Interviewer: How does a nanobody grip a surface that mixes aromatic and aliphatic side chains with charged ones? The target is a glyoxalase from Eubacteriales: MINKIAKVTIYVNNQDEAKKFWTEKLNFVTKIDATEGPLRWIEIAPKESEWVTIVLYDKNLMKAQYPDANTDYKTVILSTEYLDNAYIEMKAKGVEVTDIVTMPYARLFTFKDQDNNEYLLREDKF

The starting nanobody is: QVQLVESGGGLVQAGGSLRLSCAASGFIFGAIMMAWYRQAPGKEREWVAAIIGPGGVTKYADSVKGRFTISRDNAKNTVYLQMNSLKPEDTAVYYCYVWLREKYWGQGTQVTVSA

Modelled complex:
Amino acid sequence: MINKIAKVTIYVNNQDEAKKFWTEKLNFVTKIDATEGPLRWIEIAPKESEWVTIVLYDKNLMKAQYPDANTDYKTVILSTEYLDNAYIEMKAKGVEVTDIVTMPYARLFTFKDQDNNEYLLREDKF
Amino acid sequence: QVQLVESGGGLVQAGGSLRLSCAASGFIFGAIMMAWYRQAPGKEREWVAAIIGPGGVTKYADSVKGRFTISRDNAKNTVYLQMNSLKPEDTAVYYCYVWLREKYWGQGTQVTVSA
Repeated sequence: MINKIAKVTIYVNNQDEAKKFWTEKLNFVTKIDATEGPLRWIEIAPKESEWVTIVLYDKNLMKAQYPDANTDYKTVILSTEYLDNAYIEMKAKGVEVTDIVTMPYARLFTFKDQDNNEYLLREDKF
Repeated sequence: QVQLVESGGGLVQAGGSLRLSCAASGFIFGAIMMAWYRQAPGKEREWVAAIIGPGGVTKYADSVKGRFTISRDNAKNTVYLQMNSLKPEDTAVYYCYVWLREKYWGQGTQVTVSA
């Protein structure tokens, strides 16, 4: 039936600002940044080999035709092998982060992107 | 691979209408973008109309806004361009374009609008 999740769309206010956040602050790579006609299409991922990509989609493009469309951010959970290193680096780069929470089954913190969307970053072993 | 074949072009008087069709040899509904471009003699190919895959948003070049309508028929794997209130300036070869993983172009169909 379904074999893979392919893409996750994040609607953003400004594609340049979003691309800078994910690539410069979070070290994501750009897999696609191409313009065709009225569309600038951006796909990013933690590394080039990742199958699943995040699409940074211009919110204004959708809302211009469909003002009532739900472009609200949905929660995305991200993983890192080295949570403390990520925390230190992101904080040093000016990313808004919460304190690390340690639970019996998880270690995590949250951070905000350029549009104040909140993400959960969890420590996982790969 | 996807092949795109345009049809529906021809000669029409100013103020008239034409409907272009673009038949795809494969599934196109997952495309990033489906579009029509045109190229007038001695000019560069220019974008005319698009359906953007996520959300099905339609966009139009200013020169055709209000006169042209892009649509698709999922069951037929076909993209359409309805062209109304045609002007001599719309005379061009019209190309179908689909961006999946790769970018695909049709061979083009001639539209000629006479005064």

Designer: It has to cover the oily groups without stranding polar ones away from water. None of these binders has been made or assayed, so structures and binding effects alike are predictions. Numbering is sequential along each chain, with no antibody scheme.

Interviewer: What do the binder mutations I32V, G55V and G56N do?

Designer: In CDR1, Ile32 rests on target Trp41. In CDR2, Gly55 grazes target Met62 and Tyr66, and Gly56 grazes Gln65 and Tyr66. The mutant is predicted to bind much more weakly. No reliable complex emerges, and the three effects cannot be separated.

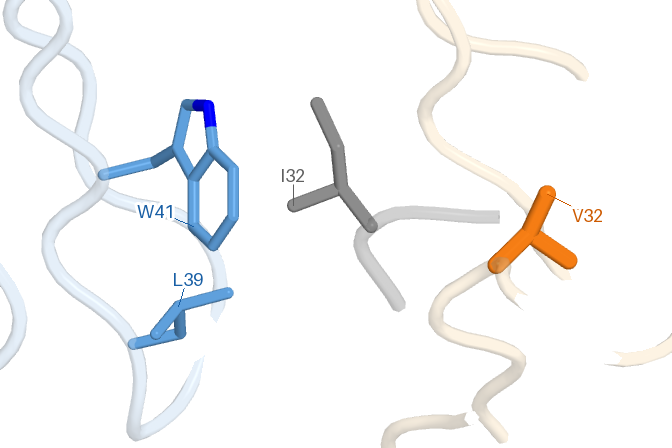
I32V is overlaid on the earlier pose, with the old side chain gray, the new one orange, and target Leu39 and Trp41 blue. Throughout, dashed lines are the polar contacts of just the one model drawn; the text counts only contacts that most of the models share.

Interviewer: And I32K, G53T and G56P?

Designer: Ile32 and Gly56 start with those same contacts, while Gly53 in CDR2 has no consistent partner. The result is a predicted gain, and this becomes the working design. Lys32 still lies on target Trp41, Thr53 brushes Trp41 and Tyr57, and the Pro56 backbone hydrogen-bonds to Tyr66. Replacing glycines may steady the loop, though no single mutation can take the credit.

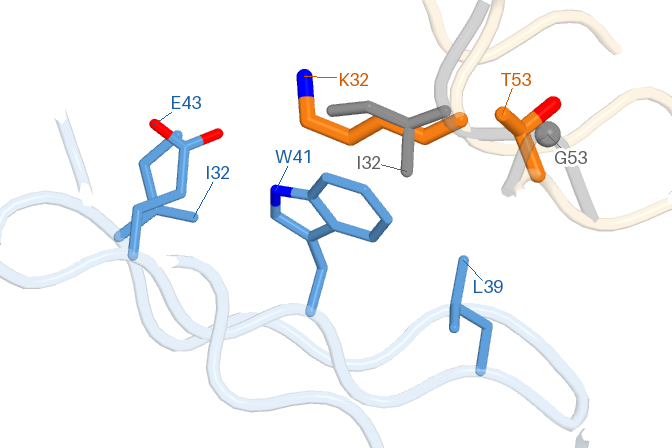
I32K and G53T appear with target Ile32, Leu39, Trp41 and Glu43.

Interviewer: What about K32V, P56V and T58A?

Designer: Lys32 meets target Trp41, Pro56 bonds to Tyr66, and Thr58 in CDR2 hydrogen-bonds to Gln65 through backbone and side chain. A large loss is predicted, with no dependable pose. Removing the threonine hydroxyl may contribute.

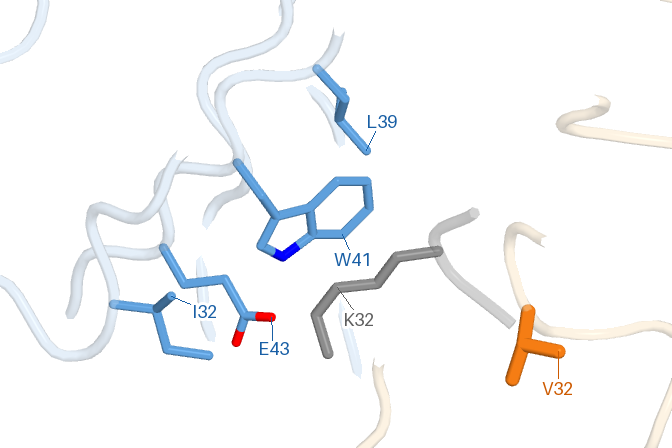
K32V is overlaid on the earlier pose near target Ile32, Trp41 and Glu43.

Interviewer: How does P54I fare?

Designer: Pro54 in CDR2 nestles against target Tyr11, Tyr57 and Met62, and its backbone hydrogen-bonds to Tyr57. Isoleucine is predicted to diminish binding sharply, leaving the binder's placement uncertain. With its present neighbours, the loop may depend on proline's constrained shape.

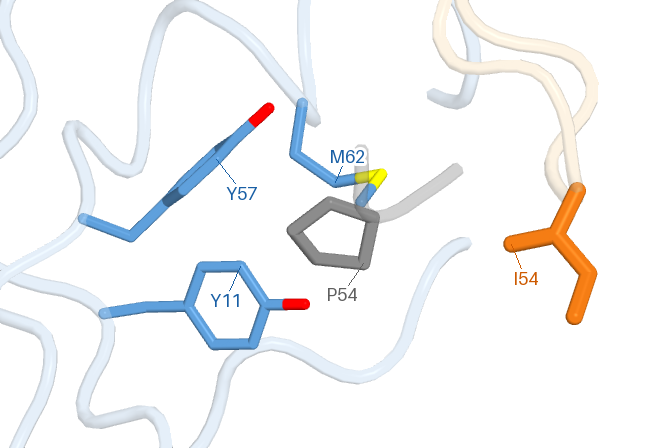
P54I is overlaid on the earlier pose beside target Tyr11, Tyr57 and Met62.

Interviewer: And P54S?

Designer: This removes the same proline from the target's tyrosines and methionine, and the predicted loss is again large. No trustworthy pose results. Serine probably supplies neither the ring's rigidity nor its nonpolar surface.

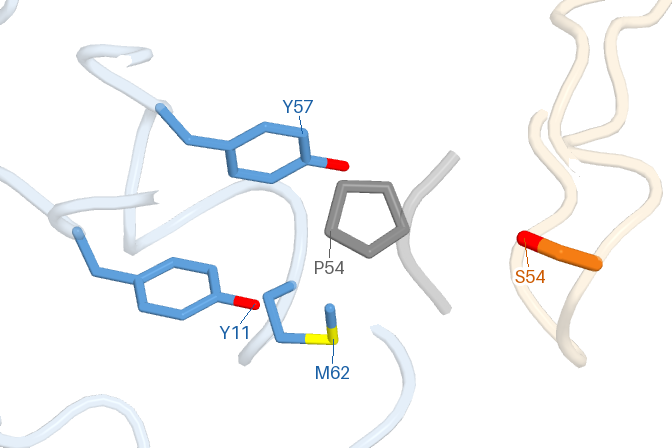
P54S is overlaid on the earlier pose beside target Tyr11, Tyr57 and Met62.

Interviewer: What happens with A50V?

Designer: Ala50 in CDR2 sits against target Pro38. The mutant is predicted to bind far more weakly and finds no clear placement. There may be too little room for a branched side chain.

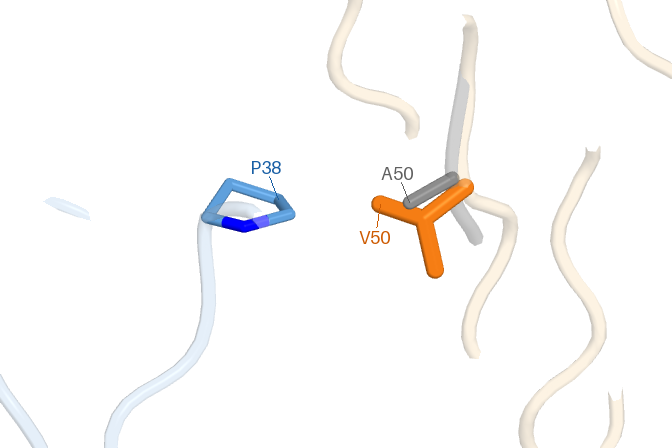
A50V is overlaid on the earlier pose next to target Pro38.

Interviewer: What of K32I, P54K and G55N together?

Designer: Lys32 touches target Trp41, Pro54 meets Tyr11, Tyr57 and Met62, and Gly55 skims Met62 and Tyr66. Predicted binding falls steeply, without a reliable complex. A charge at position 54 plausibly suits that oily patch poorly, but this mutant does not isolate it.

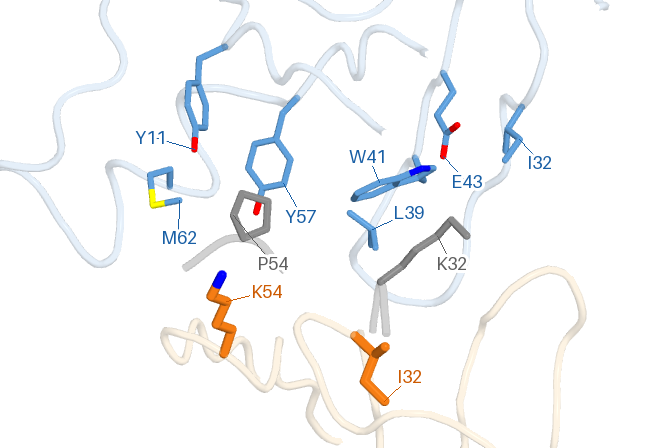
K32I and P54K are overlaid on the earlier pose near target Tyr11, Trp41, Tyr57 and Met62.

Interviewer: And P54Y, G55I and W99E?

Designer: Pro54 and Gly55 start as just described, and Trp99 in CDR3 covers target Ala34, Glu36, Leu39 and Trp41. The combination is predicted to diminish binding. The binder shifts: Ile55 settles on target Met62 and Tyr66, but Tyr54 only grazes Tyr11. Glu99 keeps the Ala34 contact while sitting near Glu36, so repulsion may compound the lost packing.

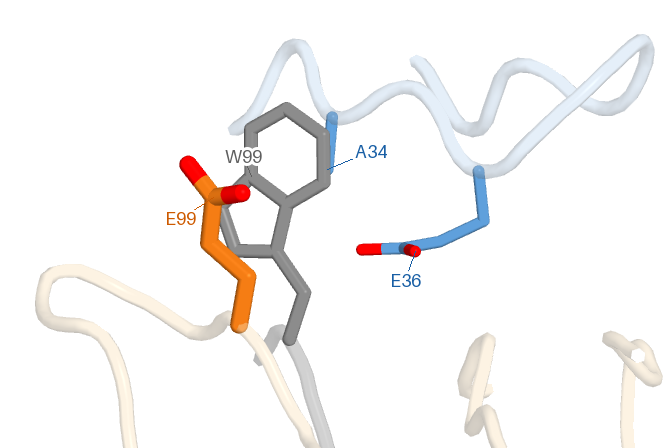
W99E appears with target Ala34 and Glu36, the old binder overlaid on the new pose.

Interviewer: What does T53A do?

Designer: Thr53 makes only glancing contact with target Trp41 and Tyr57. Alanine brings a large predicted loss and no dependable pose. Such light contacts do not explain that, though an effect on loop shape is possible.

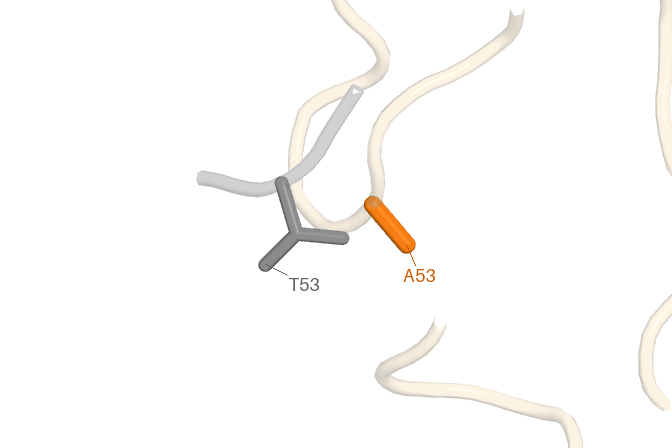
T53A is overlaid on the earlier pose, with no target residue close enough to draw.

Interviewer: How about I52M, P54I and Y97H?

Designer: Ile52 in CDR2 contacts target Pro38, Leu39, Tyr57 and Leu61, Pro54 meets Tyr11, Tyr57 and Met62, and Tyr97 in CDR3 leans on Glu36. The mutant is predicted to bind more tightly and becomes the working design. Met52 and Ile54 both reach target Trp41 and Tyr57, the backbone bond to Tyr57 survives, and His97 hydrogen-bonds to Glu36. Since P54I alone is a large predicted loss, its effect depends on its companions. Perhaps flexible methionine lets isoleucine fit against the aromatic rings.

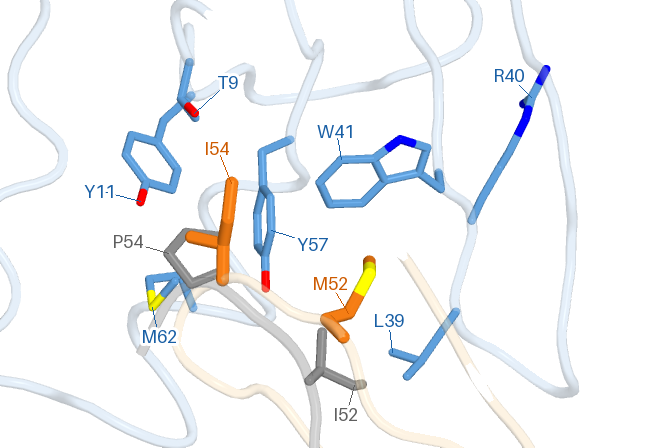
P54I and I52M appear with target Tyr11, Leu39, Trp41, Tyr57 and Met62.

Interviewer: From there, what does I54K do?

Designer: Ile54 lies against target Trp41 and Tyr57, with its backbone bonded to the latter. Lysine is predicted to diminish binding greatly, and no clear pose remains. Burying its charge against those rings is probably costly.

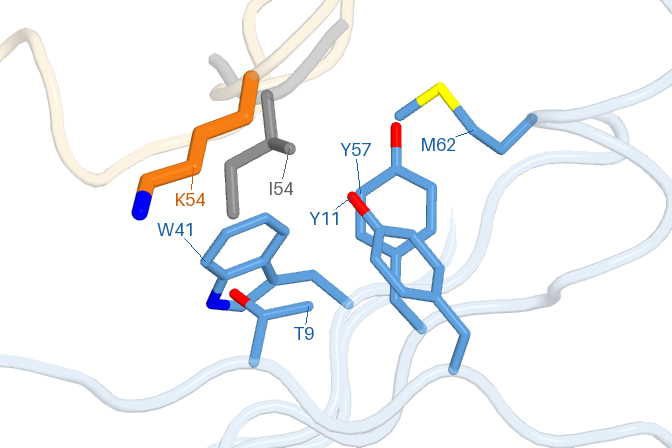
I54K is overlaid on the earlier pose near target Tyr11, Trp41 and Tyr57.

Interviewer: And M52I, P56G and T58E?

Designer: Met52 spans target Leu39, Trp41 and Tyr57, while Pro56 bonds to Tyr66 and Thr58 to Gln65. This mutant is predicted to bind more weakly. Gly56 and Glu58 retain backbone bonds, but the side-chain bond to target Gln65 disappears. Ile52 misses target Leu39, and Ile54 loses Trp41. Thinner packing and the missing bond may both matter.

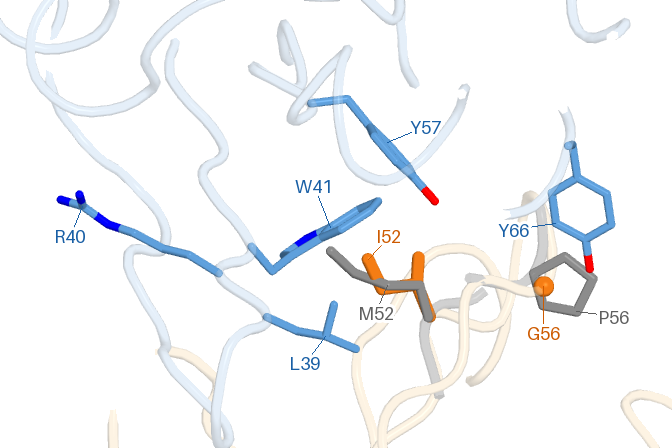
M52I and P56G appear with target Leu39, Trp41, Tyr57 and Tyr66.

Interviewer: What about T53G, T58G and W99E?

Designer: Thr53 now has no regular partner, Thr58 bonds to target Gln65, and Trp99 rests on Ala34 and Thr35. The predicted loss is large. Gly53 brushes target Trp41, Gly58 lets go of Gln65, and Glu99 keeps only Ala34. Ile54 also stops packing against target Tyr57, so the added glycines may loosen CDR2, though the causes are entangled.

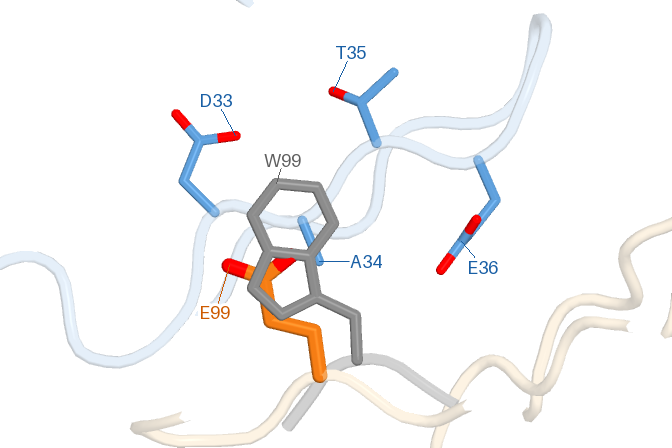
W99E appears with target Asp33, Ala34, Thr35 and Glu36.

Interviewer: How does R101K fare?

Designer: Arg101 in CDR3 forms a salt bridge with target Glu48. Predicted binding is essentially unchanged, and the working design keeps arginine. Lysine makes the same bridge, suggesting that either positive group serves.

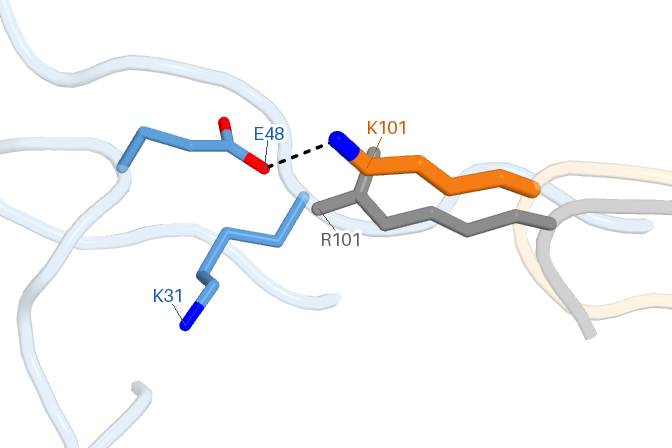
R101K appears with target Lys31 and Glu48.

Interviewer: And K32G?

Designer: The binder's Lys32 presses on the target's Lys7, Ile32, Trp41 and Glu43, with its charge close to that of Lys7. Glycine is predicted to boost binding and joins the working design. It only skims Trp41, so relief from repulsion or crowding seems to outweigh the packing given up.

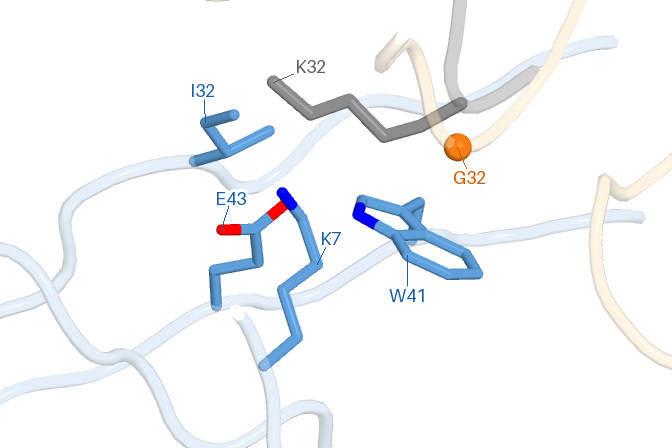
K32G appears with target Lys7, Ile32, Trp41 and Glu43.

Interviewer: What do I51V, G55R and L100K do?

Designer: All three replace light contacts: Ile51 in CDR2 with target Leu39, Gly55 with Met62 and Tyr66, and Leu100 in CDR3 with target Ile32. Together they give a predicted loss. Val51 still grazes Leu39, Lys100 has no lasting partner, and Arg55 lies on Met62 and Tyr66. Meanwhile Ile54 loses its packing on target Trp41 and its backbone bond to Tyr57, perhaps because the bulky arginine displaces the loop.

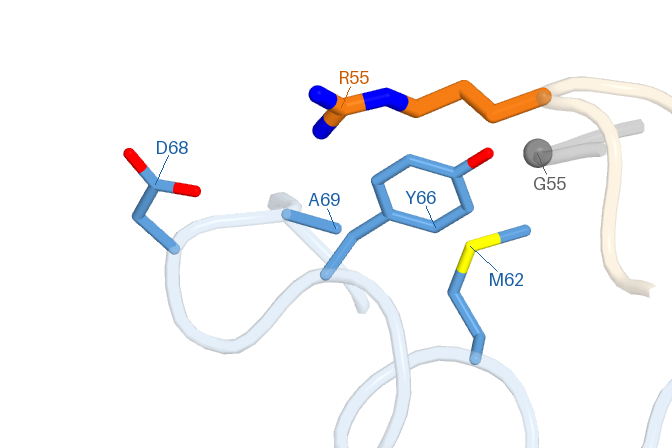
G55R appears with target Met62, Tyr66, Asp68 and Ala69.

Interviewer: Where does that leave the design?

Designer: The best overall carries I32G, I52M, G53T, P54I, G56P and Y97H. It has a confidently modelled interface and is predicted to bind far more tightly than the starting nanobody. Its sequence is: QVQLVESGGGLVQAGGSLRLSCAASGFIFGAGMMAWYRQAPGKEREWVAAIMTIGPVTKYADSVKGRFTISRDNAKNTVYLQMNSLKPEDTAVYYCHVWLREKYWGQGTQVTVSA

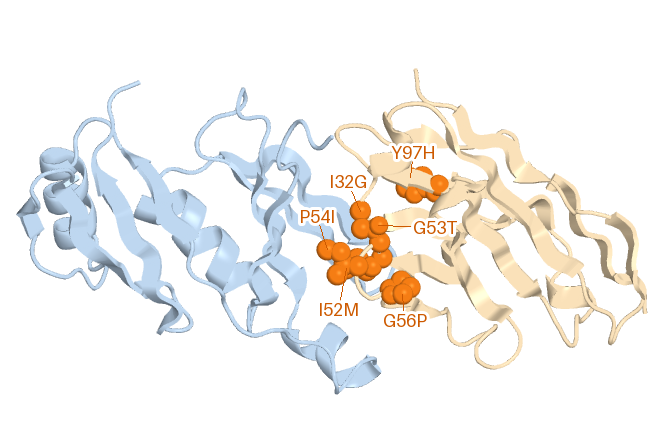
The final complex shows the target in pale blue and the binder in pale orange, with side chains that differ from the start as orange spheres.

Interviewer: What does this target want from a binder?

Designer: The predictions favor nonpolar cover for target Leu39, Trp41, Tyr57, Leu61 and Met62, shared among binder Met33, Met52, Ile54 and Val57, with framework Trp47 over target Pro38. Polar anchors surround that patch. Binder Tyr37 and His97 hydrogen-bond to target Glu36, Thr58 to target Gln65, and the Ile54 and Pro56 backbones to target Tyr57 and Tyr66 respectively.

In the binder, they also favor glycine over lysine at 32, small alanine at 50, threonine at 53 and either arginine or lysine at 101. They argue against lysine or serine at 54, and support isoleucine there only in the company of Met52 and His97. Glutamate at 99, bulk at 55 and removal of Thr58 also look unfavorable, though that evidence comes only from combined mutations.